# Mutations in a minibinder directed at Vibrio YggX

The binder covered a largely helical surface of the Fe(2+)-trafficking protein YggX from Vibrio. There, a hydrophobic patch lay between a polar stretch of helix and loops bearing lysine, leucine and methionine side chains.

Target sequence: MKTILCAKYGKELEALPKPPIKGELGEKVYQKLSAKGWRLWQMCQTIIINDQGLNLMEDGAIAHVMESLSEFLESNEIEKELLNKLVKQDVELPDDLLAIAKERGLLDESDDKKLEPEDMFYEA

Starting binder sequence: HRKLTIKEVQEIIAILKEIARIANQLLSAGASVSKVKKFIRKALPVLRELIEIMDKSDNKDPDDEATKLVDFAYFLAPILINLGETYLANN

The two are predicted to dock like this:
């Protein structure tokens, strides 16, 4: 099992098996993020789409998500604002994100929530 | 490996957008979880096949319109897979 120092978690975690997208951005993801780091991005991506009401049928929406990934990769930590949004969006959190959120004082006893199905897919 | 034409990539993008449109339509119409899950299970293999087609493409010139369309489609397809897989995991 190959590991890398994950830019977001700051520790050695299982690497991605291959770049998950094409091009320079995909290579950057592959070199900077563990598999868990990529999963964190996927959760962030869902939040961005839901919060901003992005219509994926519009090309500008895709460009916006691309820019957000670039910004995500430039940060070497899991941002407090991202954790807060994950908690508030009723997203079921992985155990290690829950631990980090508790460490930062972002959880109370009722924070295990699930994503609503209608919030996954925005209107065409 | 060969270069995909603009028309070929436009067809791929149209398929991706149609998958997104149908999913949104089902959710907006209040389709059952079972019906939405059935659609997603059929759509995921199509999305993965389209990714494989683009993986094998030789479109590498960043100034070429077909390459720009491939890069766009290759970014969009995994988003749809992520949203679909998330729905299946949570329902």
């Amino acid at each position: 099992m190959k590991t890398i120092l994950c830019a977001k978690y700051g520790k050695e975690l299982e690497a991605l098996p291959k770049p998950p997208i094409k091009g320079e951005l995909g290579e950057k993801v592959y070199q900077k993020l563990s598999a868990k780091g990529w999963r964190l991005w996927q959760m962030c991506q869902t939040i961005i789409i839901n919060d901003q009401g992005l219509n994926l049928m519009e090309d500008g929406a895709i460009a916006h998500v691309m820019e957000s990934l670039s910004e995500f990769l430039e940060s070497n930590e899991i941002e407090k604002e991202l954790l807060n949004k994950l908690v508030k969006q009723d997203v079921e959190l992985p155990d290690d994100l829950l631990a980090i959120a508790k460490e930062r004082g972002l959880l109370d006893e009722s924070d295990d929530k699930k994503l609503e199905p209608e919030d996954m897919f925005y209107e065409a | 490996h060969r270069k995909l034409t603009i028309k070929e990539v436009q067809e791929i993008i149209a398929i991706l957008k149609e998958i997104a449109r149908i999913a949104n339509q089902l959710l907006s119409a209040g389709a059952s979880v079972s019906k939405v899950k059935k659609f997603i299970r059929k759509a995921l293999p199509v999305l993965r096949e389209l990714i494989e087609i683009m993986d094998k493409s030789d479109n590498k010139d960043p100034d070429d319109e077909a390459t720009k369309l491939v890069d766009f489609a290759y970014f969009l397809a995994p988003i749809l897979i992520n949203l679909g897989e998330t729905y299946l995991a949570n329902n």

The 91-residue binder initially made most of its contacts through its third helix, which lay against target residues including Ile21, Thr46, Leu56, Ile62 and Val65. Its first helix reached the target's Met57 and Asp59, and its second reached Lys22.

All structures and outcomes were computed rather than measured, with each mutant judged by a score for its predicted interface. Every comparison was with the parent sequence, meaning the best design up to that point.

## L83E

Leu83, on binder helix 3, packed against target Thr46 and was replaced by glutamate. The mutant was inferior by the score and was set aside. It had no reliably predicted binding arrangement, so the cause was uncertain, although a carboxylate may have been poorly accommodated where leucine had packed.

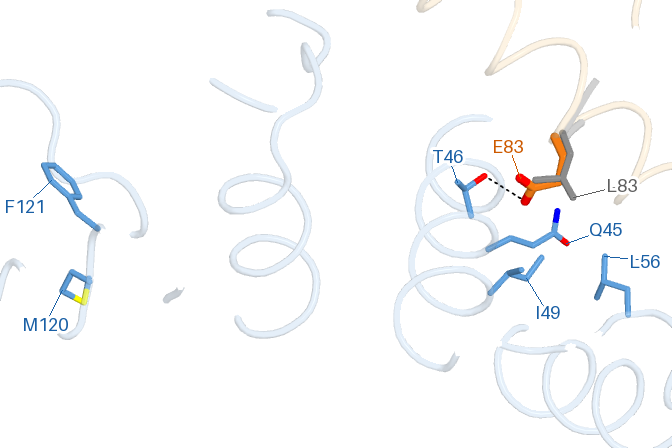
L83E near target Gln45, Thr46, Ile49 and Leu56, with the old side chain in gray, the new one in orange and target residues in blue. These views use one predicted model apiece and draw its polar contacts as dashes; the text goes by what most predictions agree on, which may be fewer bonds.

## L27F and Y87K

Leu27 on helix 1 became phenylalanine, and Tyr87 on helix 3 became lysine. Neither original residue had touched the target consistently. By the score, the pair was far inferior to the parent sequence, and the binder could not be placed with confidence. The contacts did not explain this loss.

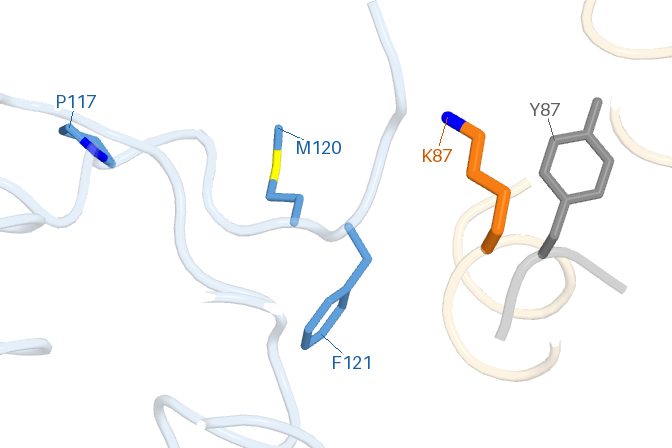
Y87K with target Pro117, Met120 and Phe121.

## M54K and N82A

Lysine replaced Met54 on helix 2, which had a backbone hydrogen bond to target Lys22. Alanine replaced Asn82 on helix 3, which hydrogen-bonded to the target's Gln45, Thr46 and Gln42 backbone. This mutant proved far inferior, and its predicted complex was unreliable. Alanine cannot make an amide's hydrogen bonds, but the new charge at position 54 could also have been responsible.

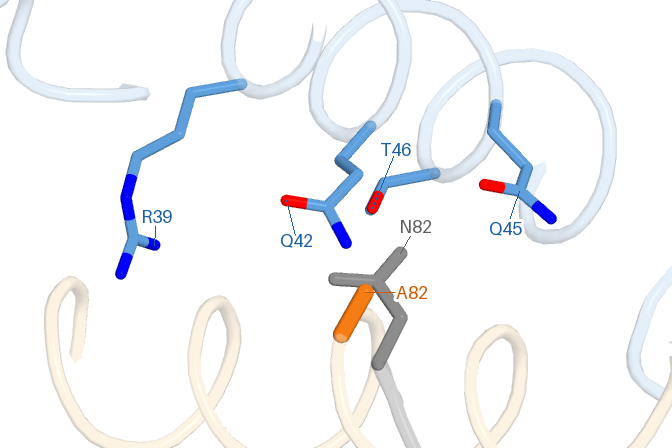
N82A with target Arg39, Gln42, Gln45 and Thr46.

## N82W and G84L

The same hydrogen-bonding Asn82 was changed to tryptophan, while nearby Gly84, which had no stable target contact, became leucine. The score placed the mutant below the parent sequence. No dependable arrangement emerged, and added bulk at either site might have disturbed the seating of helix 3.

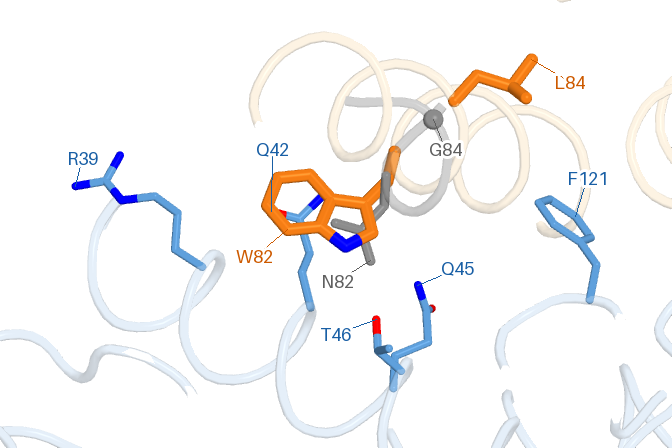
N82W and G84L with target Arg39, Gln42, Gln45 and Thr46.

## K17I and G84L

Here G84L was paired with isoleucine in place of Lys17, the helix 1 residue that formed a salt bridge with target Asp59. The result was far inferior by the score, and the starting design remained the parent sequence. The binder's position was again uncertain. Removal of the charge pair was a plausible cause, though its effect could not be separated from that of G84L.

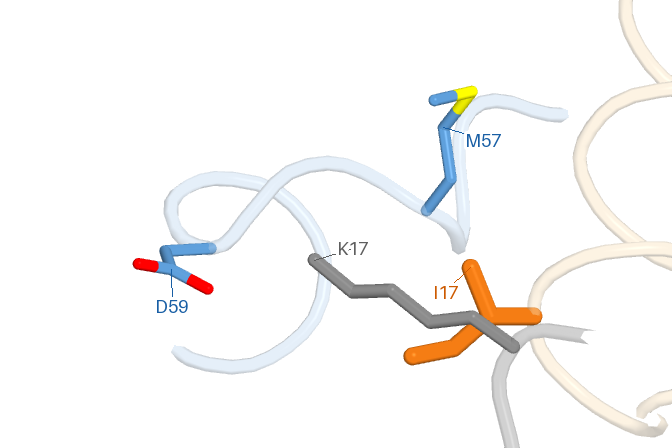
K17I with target Met57 and Asp59.

## N24H and D71N

Asn24 on helix 1 became histidine, and Asp71 on helix 3 became asparagine. Both had lacked a persistent contact with the target. The mutant was superior by the score and became the parent sequence.

Asn71 now packed against target Lys22, whereas His24 had no regular partner. The new contact may have helped, but neither mutation was tested alone, and simple electrostatics would not explain a gain from removing an acid beside a lysine.

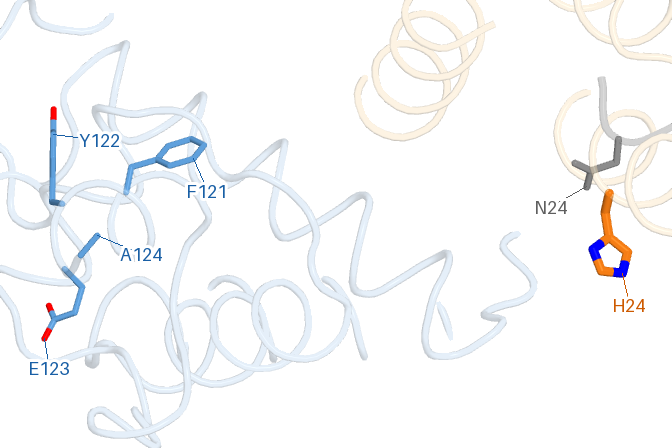
N24H with target Phe121, Tyr122, Glu123 and Ala124.

## L76Y and T86E

On helix 3, tyrosine replaced Leu76, which rested on target Ile62, and glutamate replaced Thr86, which only grazed target Thr46. This combination was far superior, and both mutations were carried forward.

Tyr76 kept the Ile62 contact and added a hydrogen bond to the backbone of target Leu56. Glu86 both packed against Thr46 and hydrogen-bonded to it. The longer side chains appeared to reach polar partners that their predecessors could not, perhaps anchoring the helix at separate points along its length.

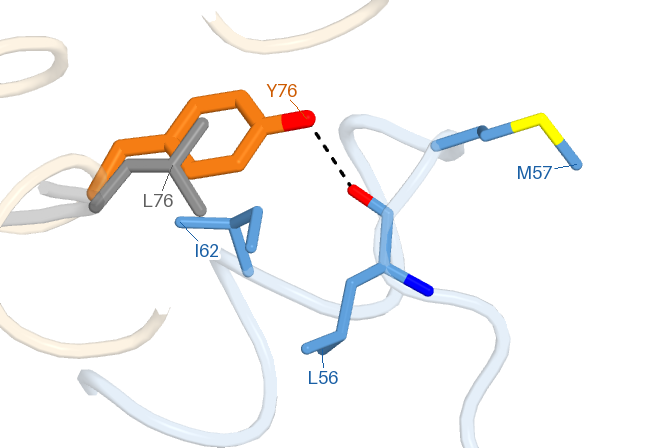
L76Y with target Leu56, Met57 and Ile62.

## Y74V and L83S

Binder Tyr74, which lay against the target loop at Pro20, Ile21 and Lys22, became valine. Leu83, by now touching target Thr46 and Ile49, became serine. The mutant scored as far inferior and yielded no trustworthy placement. Both mutations shortened helix 3 side chains, so lost packing at either or both sites was a reasonable inference.

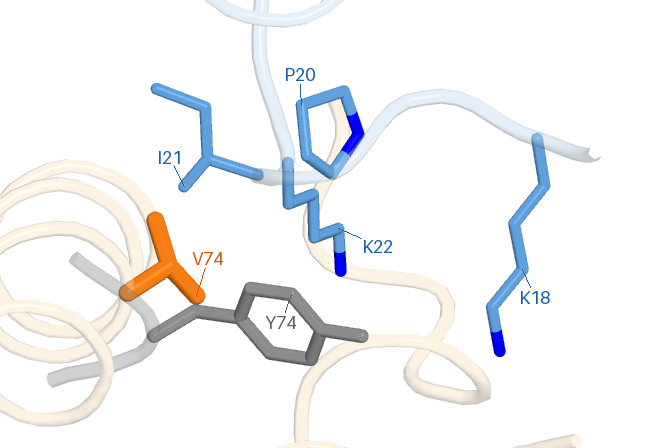
Y74V with target Lys18, Pro20, Ile21 and Lys22.

## Y76I and E86H

Isoleucine took the place of Tyr76, and histidine that of Glu86, the residues hydrogen-bonded to the target's Leu56 backbone and Thr46, respectively. By the score, this mutant fell far below the parent sequence.

Ile76 still touched target Ile62 and His86 touched Thr46, but neither hydrogen bond survived. Elsewhere, binder Lys17 and Phe72 lost their contacts with target Asp59, and binder Ala20 parted from Leu56. Packing alone seemed insufficient to hold the earlier arrangement.

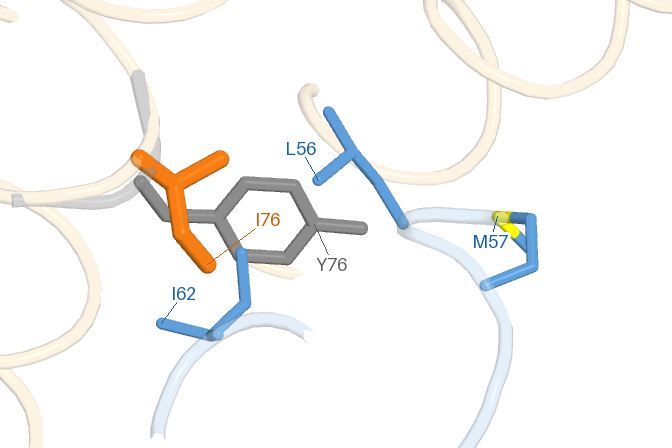
Y76I with target Leu56, Met57 and Ile62.

## E86H

Glu86, the hydrogen-bonding partner of target Thr46, was next changed to histidine alone. The single mutant was inferior to the parent sequence. His86 made no lasting target contact, although binder Leu83 gained one with target Leu56. Glutamate therefore appeared better suited to Thr46, and the larger loss in the preceding mutant suggested that Y76I had carried a cost of its own.

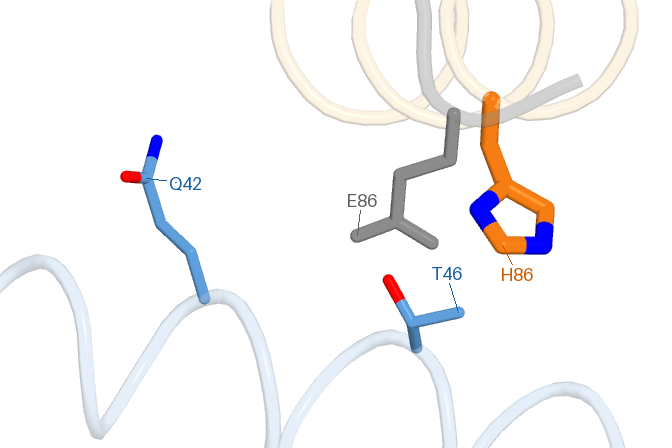
E86H with target Gln42 and Thr46.

## D55R and L80I

Asp55 on helix 2, which formed a salt bridge with target Lys18, became arginine. Leu80 on helix 3, in marginal contact with target Leu56, became isoleucine. Together they were far inferior by the score.

Arg55 made a backbone hydrogen bond to target Lys22, which also bonded to binder Ser57, while Ile80 had no consistent partner. Target Leu56 gained packing from binder Tyr76 but lost it from Ala20. Reversing a charge beside the target's lysines may have been costly, though L80I could also have contributed.

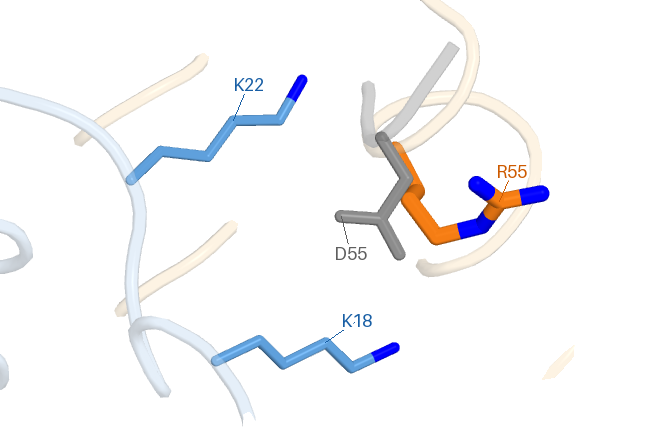
D55R with target Lys18 and Lys22.

## F72L and E86I

Leucine replaced Phe72, which packed from helix 3 against target Asp59 and Ile62, and isoleucine replaced Glu86 opposite target Thr46. The parent sequence was far superior to this mutant and was retained.

Leu72 kept only the Ile62 contact, and Ile86 touched Thr46 without a hydrogen bond. New packing of binder Phe75 on target Leu69, and of binder Tyr76 on target Leu56, apparently did not offset the missing ring, the missing carboxylate or both.

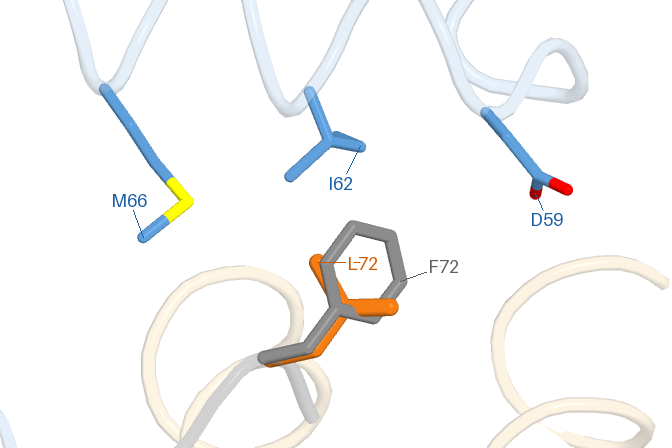
F72L with target Asp59, Ile62 and Met66.

## F75Y and Y76W

Binder Phe75, seated among target Ile21, Ile62, Val65 and Met66, became tyrosine. Its neighbour Tyr76, which engaged target Leu56 and Ile62, became tryptophan. The score ranked the mutant as far inferior.

Tyr75 hydrogen-bonded to target Gln45 and exchanged Ile62 for Leu69. Trp76 preserved the bond to the Leu56 backbone and packed against target Met57, Asp59 and Ile62. These ample contacts did not account for the result, although burying a hydroxyl or fitting a larger ring might have carried a penalty.

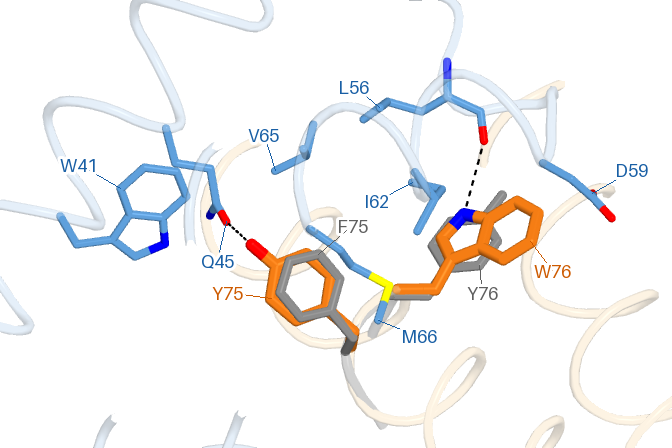
F75Y and Y76W with target Gln45, Leu56, Asp59, Ile62, Val65 and Met66.

## K17I and F72H

Binder Lys17, paired with target Asp59, was changed to isoleucine, and Phe72, lying against Asp59 and Ile62, to histidine. This gave a mutant far inferior to the parent sequence.

Ile17 merely brushed target Met57, and His72 touched only Ile62. Binder Ala20 and Ile79 also lost packing on target Leu56 and Val65, respectively. Both mutated positions had let go of Asp59, which probably mattered, but their effects were not separated.

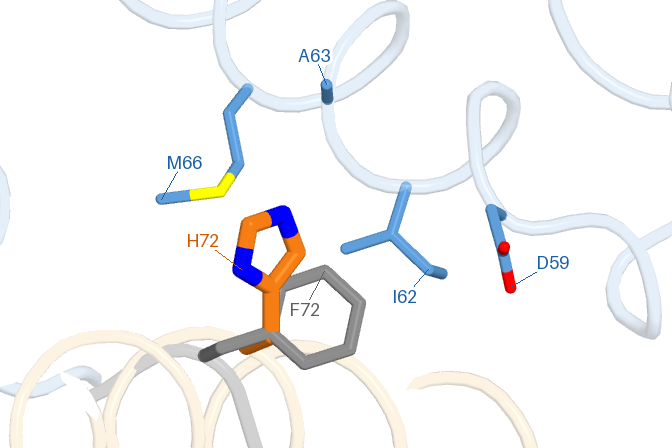
F72H with target Asp59, Ile62, Ala63 and Met66.

## L83R

Leu83, which packed against target Thr46 and Ile49, was replaced by arginine. Superior by the score, this mutant was adopted as the parent sequence.

Arg83 lay against target Ile49 and Leu56 and hydrogen-bonded to Asn50. Binder Phe72, Phe75 and Ile79 gained packing on target Met66, Leu69 and Leu56, respectively, while binder Asp55 lost its salt bridge to Lys18 and Asn82 its bond to Thr46. Arginine's long aliphatic stem probably preserved leucine-like packing while its tip reached a polar partner, a combination that the shorter glutamate and serine were unlikely to offer.

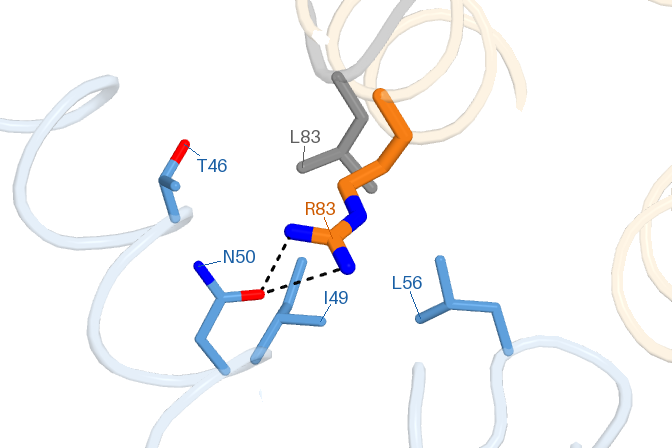
L83R with target Thr46, Ile49, Asn50 and Leu56.

## F72S and F75Y

Phe72, now touching target Asp59, Ile62 and Met66, became serine. Phe75, among target Ile21, Val65, Met66 and Leu69, became tyrosine. The pair was far inferior by the score and was not kept.

Ser72 scarcely reached Ile62, while Tyr75 remained well packed and hydrogen-bonded to target Trp41 and Gln45. The binder's Asp55 salt bridge returned, but its Ala20 and Leu80 lost target Leu56, and its Ile79 lost target Val65. The added polar contacts seemed a poor exchange for hydrophobic packing.

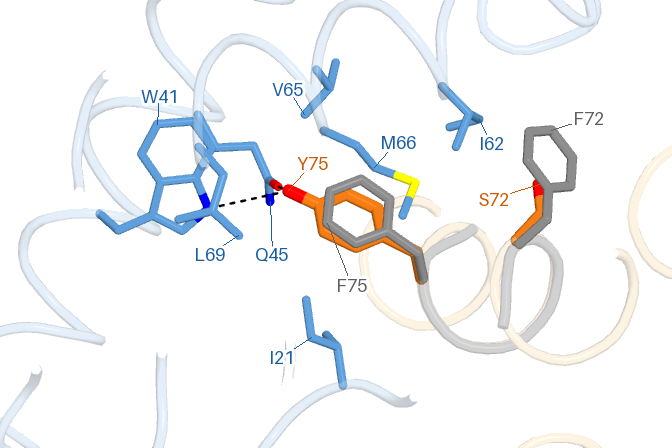
F75Y and F72S with target Ile21, Trp41, Gln45, Ile62, Val65 and Met66.

## The design carrying N24H, D71N, L76Y, L83R and T86E

The best design was the parent sequence established by L83R. It was far superior to the starting binder by the score, and its interface was predicted with confidence.

Final binder sequence: HRKLTIKEVQEIIAILKEIARIAHQLLSAGASVSKVKKFIRKALPVLRELIEIMDKSDNKDPDDEATKLVNFAYFYAPILINRGEEYLANN

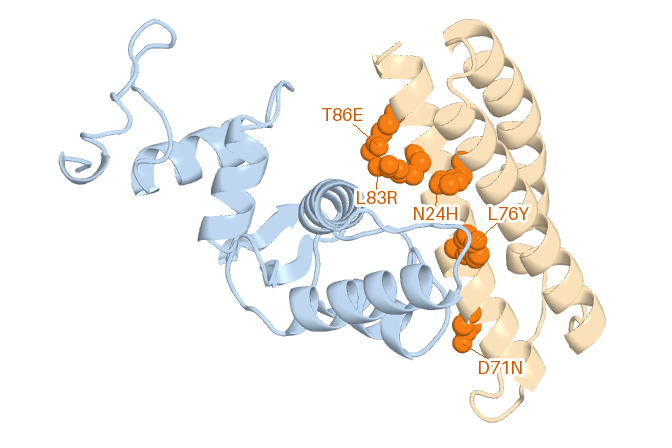
The whole final complex, with the target in pale blue, the binder in pale orange and side chains that differ from the start as orange spheres.

The predictions favored a binder whose third helix covered the target's hydrophobic patch with phenylalanines at 72 and 75 and aliphatic side chains at 79 and 80. Around this core, they favored side chains long enough to reach polar partners: Tyr76 for the target's Leu56 backbone, Arg83 for its Asn50 and Glu86 for its Thr46. Single mutations supported the choices at 83 and 86 most directly. On the flanks, the preferred binder set a positive Lys17 against target Asp59, placed Ala20, Arg21 and His24 on target Met57, and laid a neutral Asn71 and an aromatic Tyr74 against the target's Lys22 loop.

The predictions disfavored glutamate at binder position 83 and histidine at 86. With less certainty, because the mutations came in pairs, they also argued against smaller side chains at 72 and 74, tyrosine at 75, isoleucine or tryptophan at 76, serine at 83, arginine at 55, and replacing Lys17 or Asn82. Overall, new hydrogen bonds tended to be favored when the hydrophobic core stayed intact.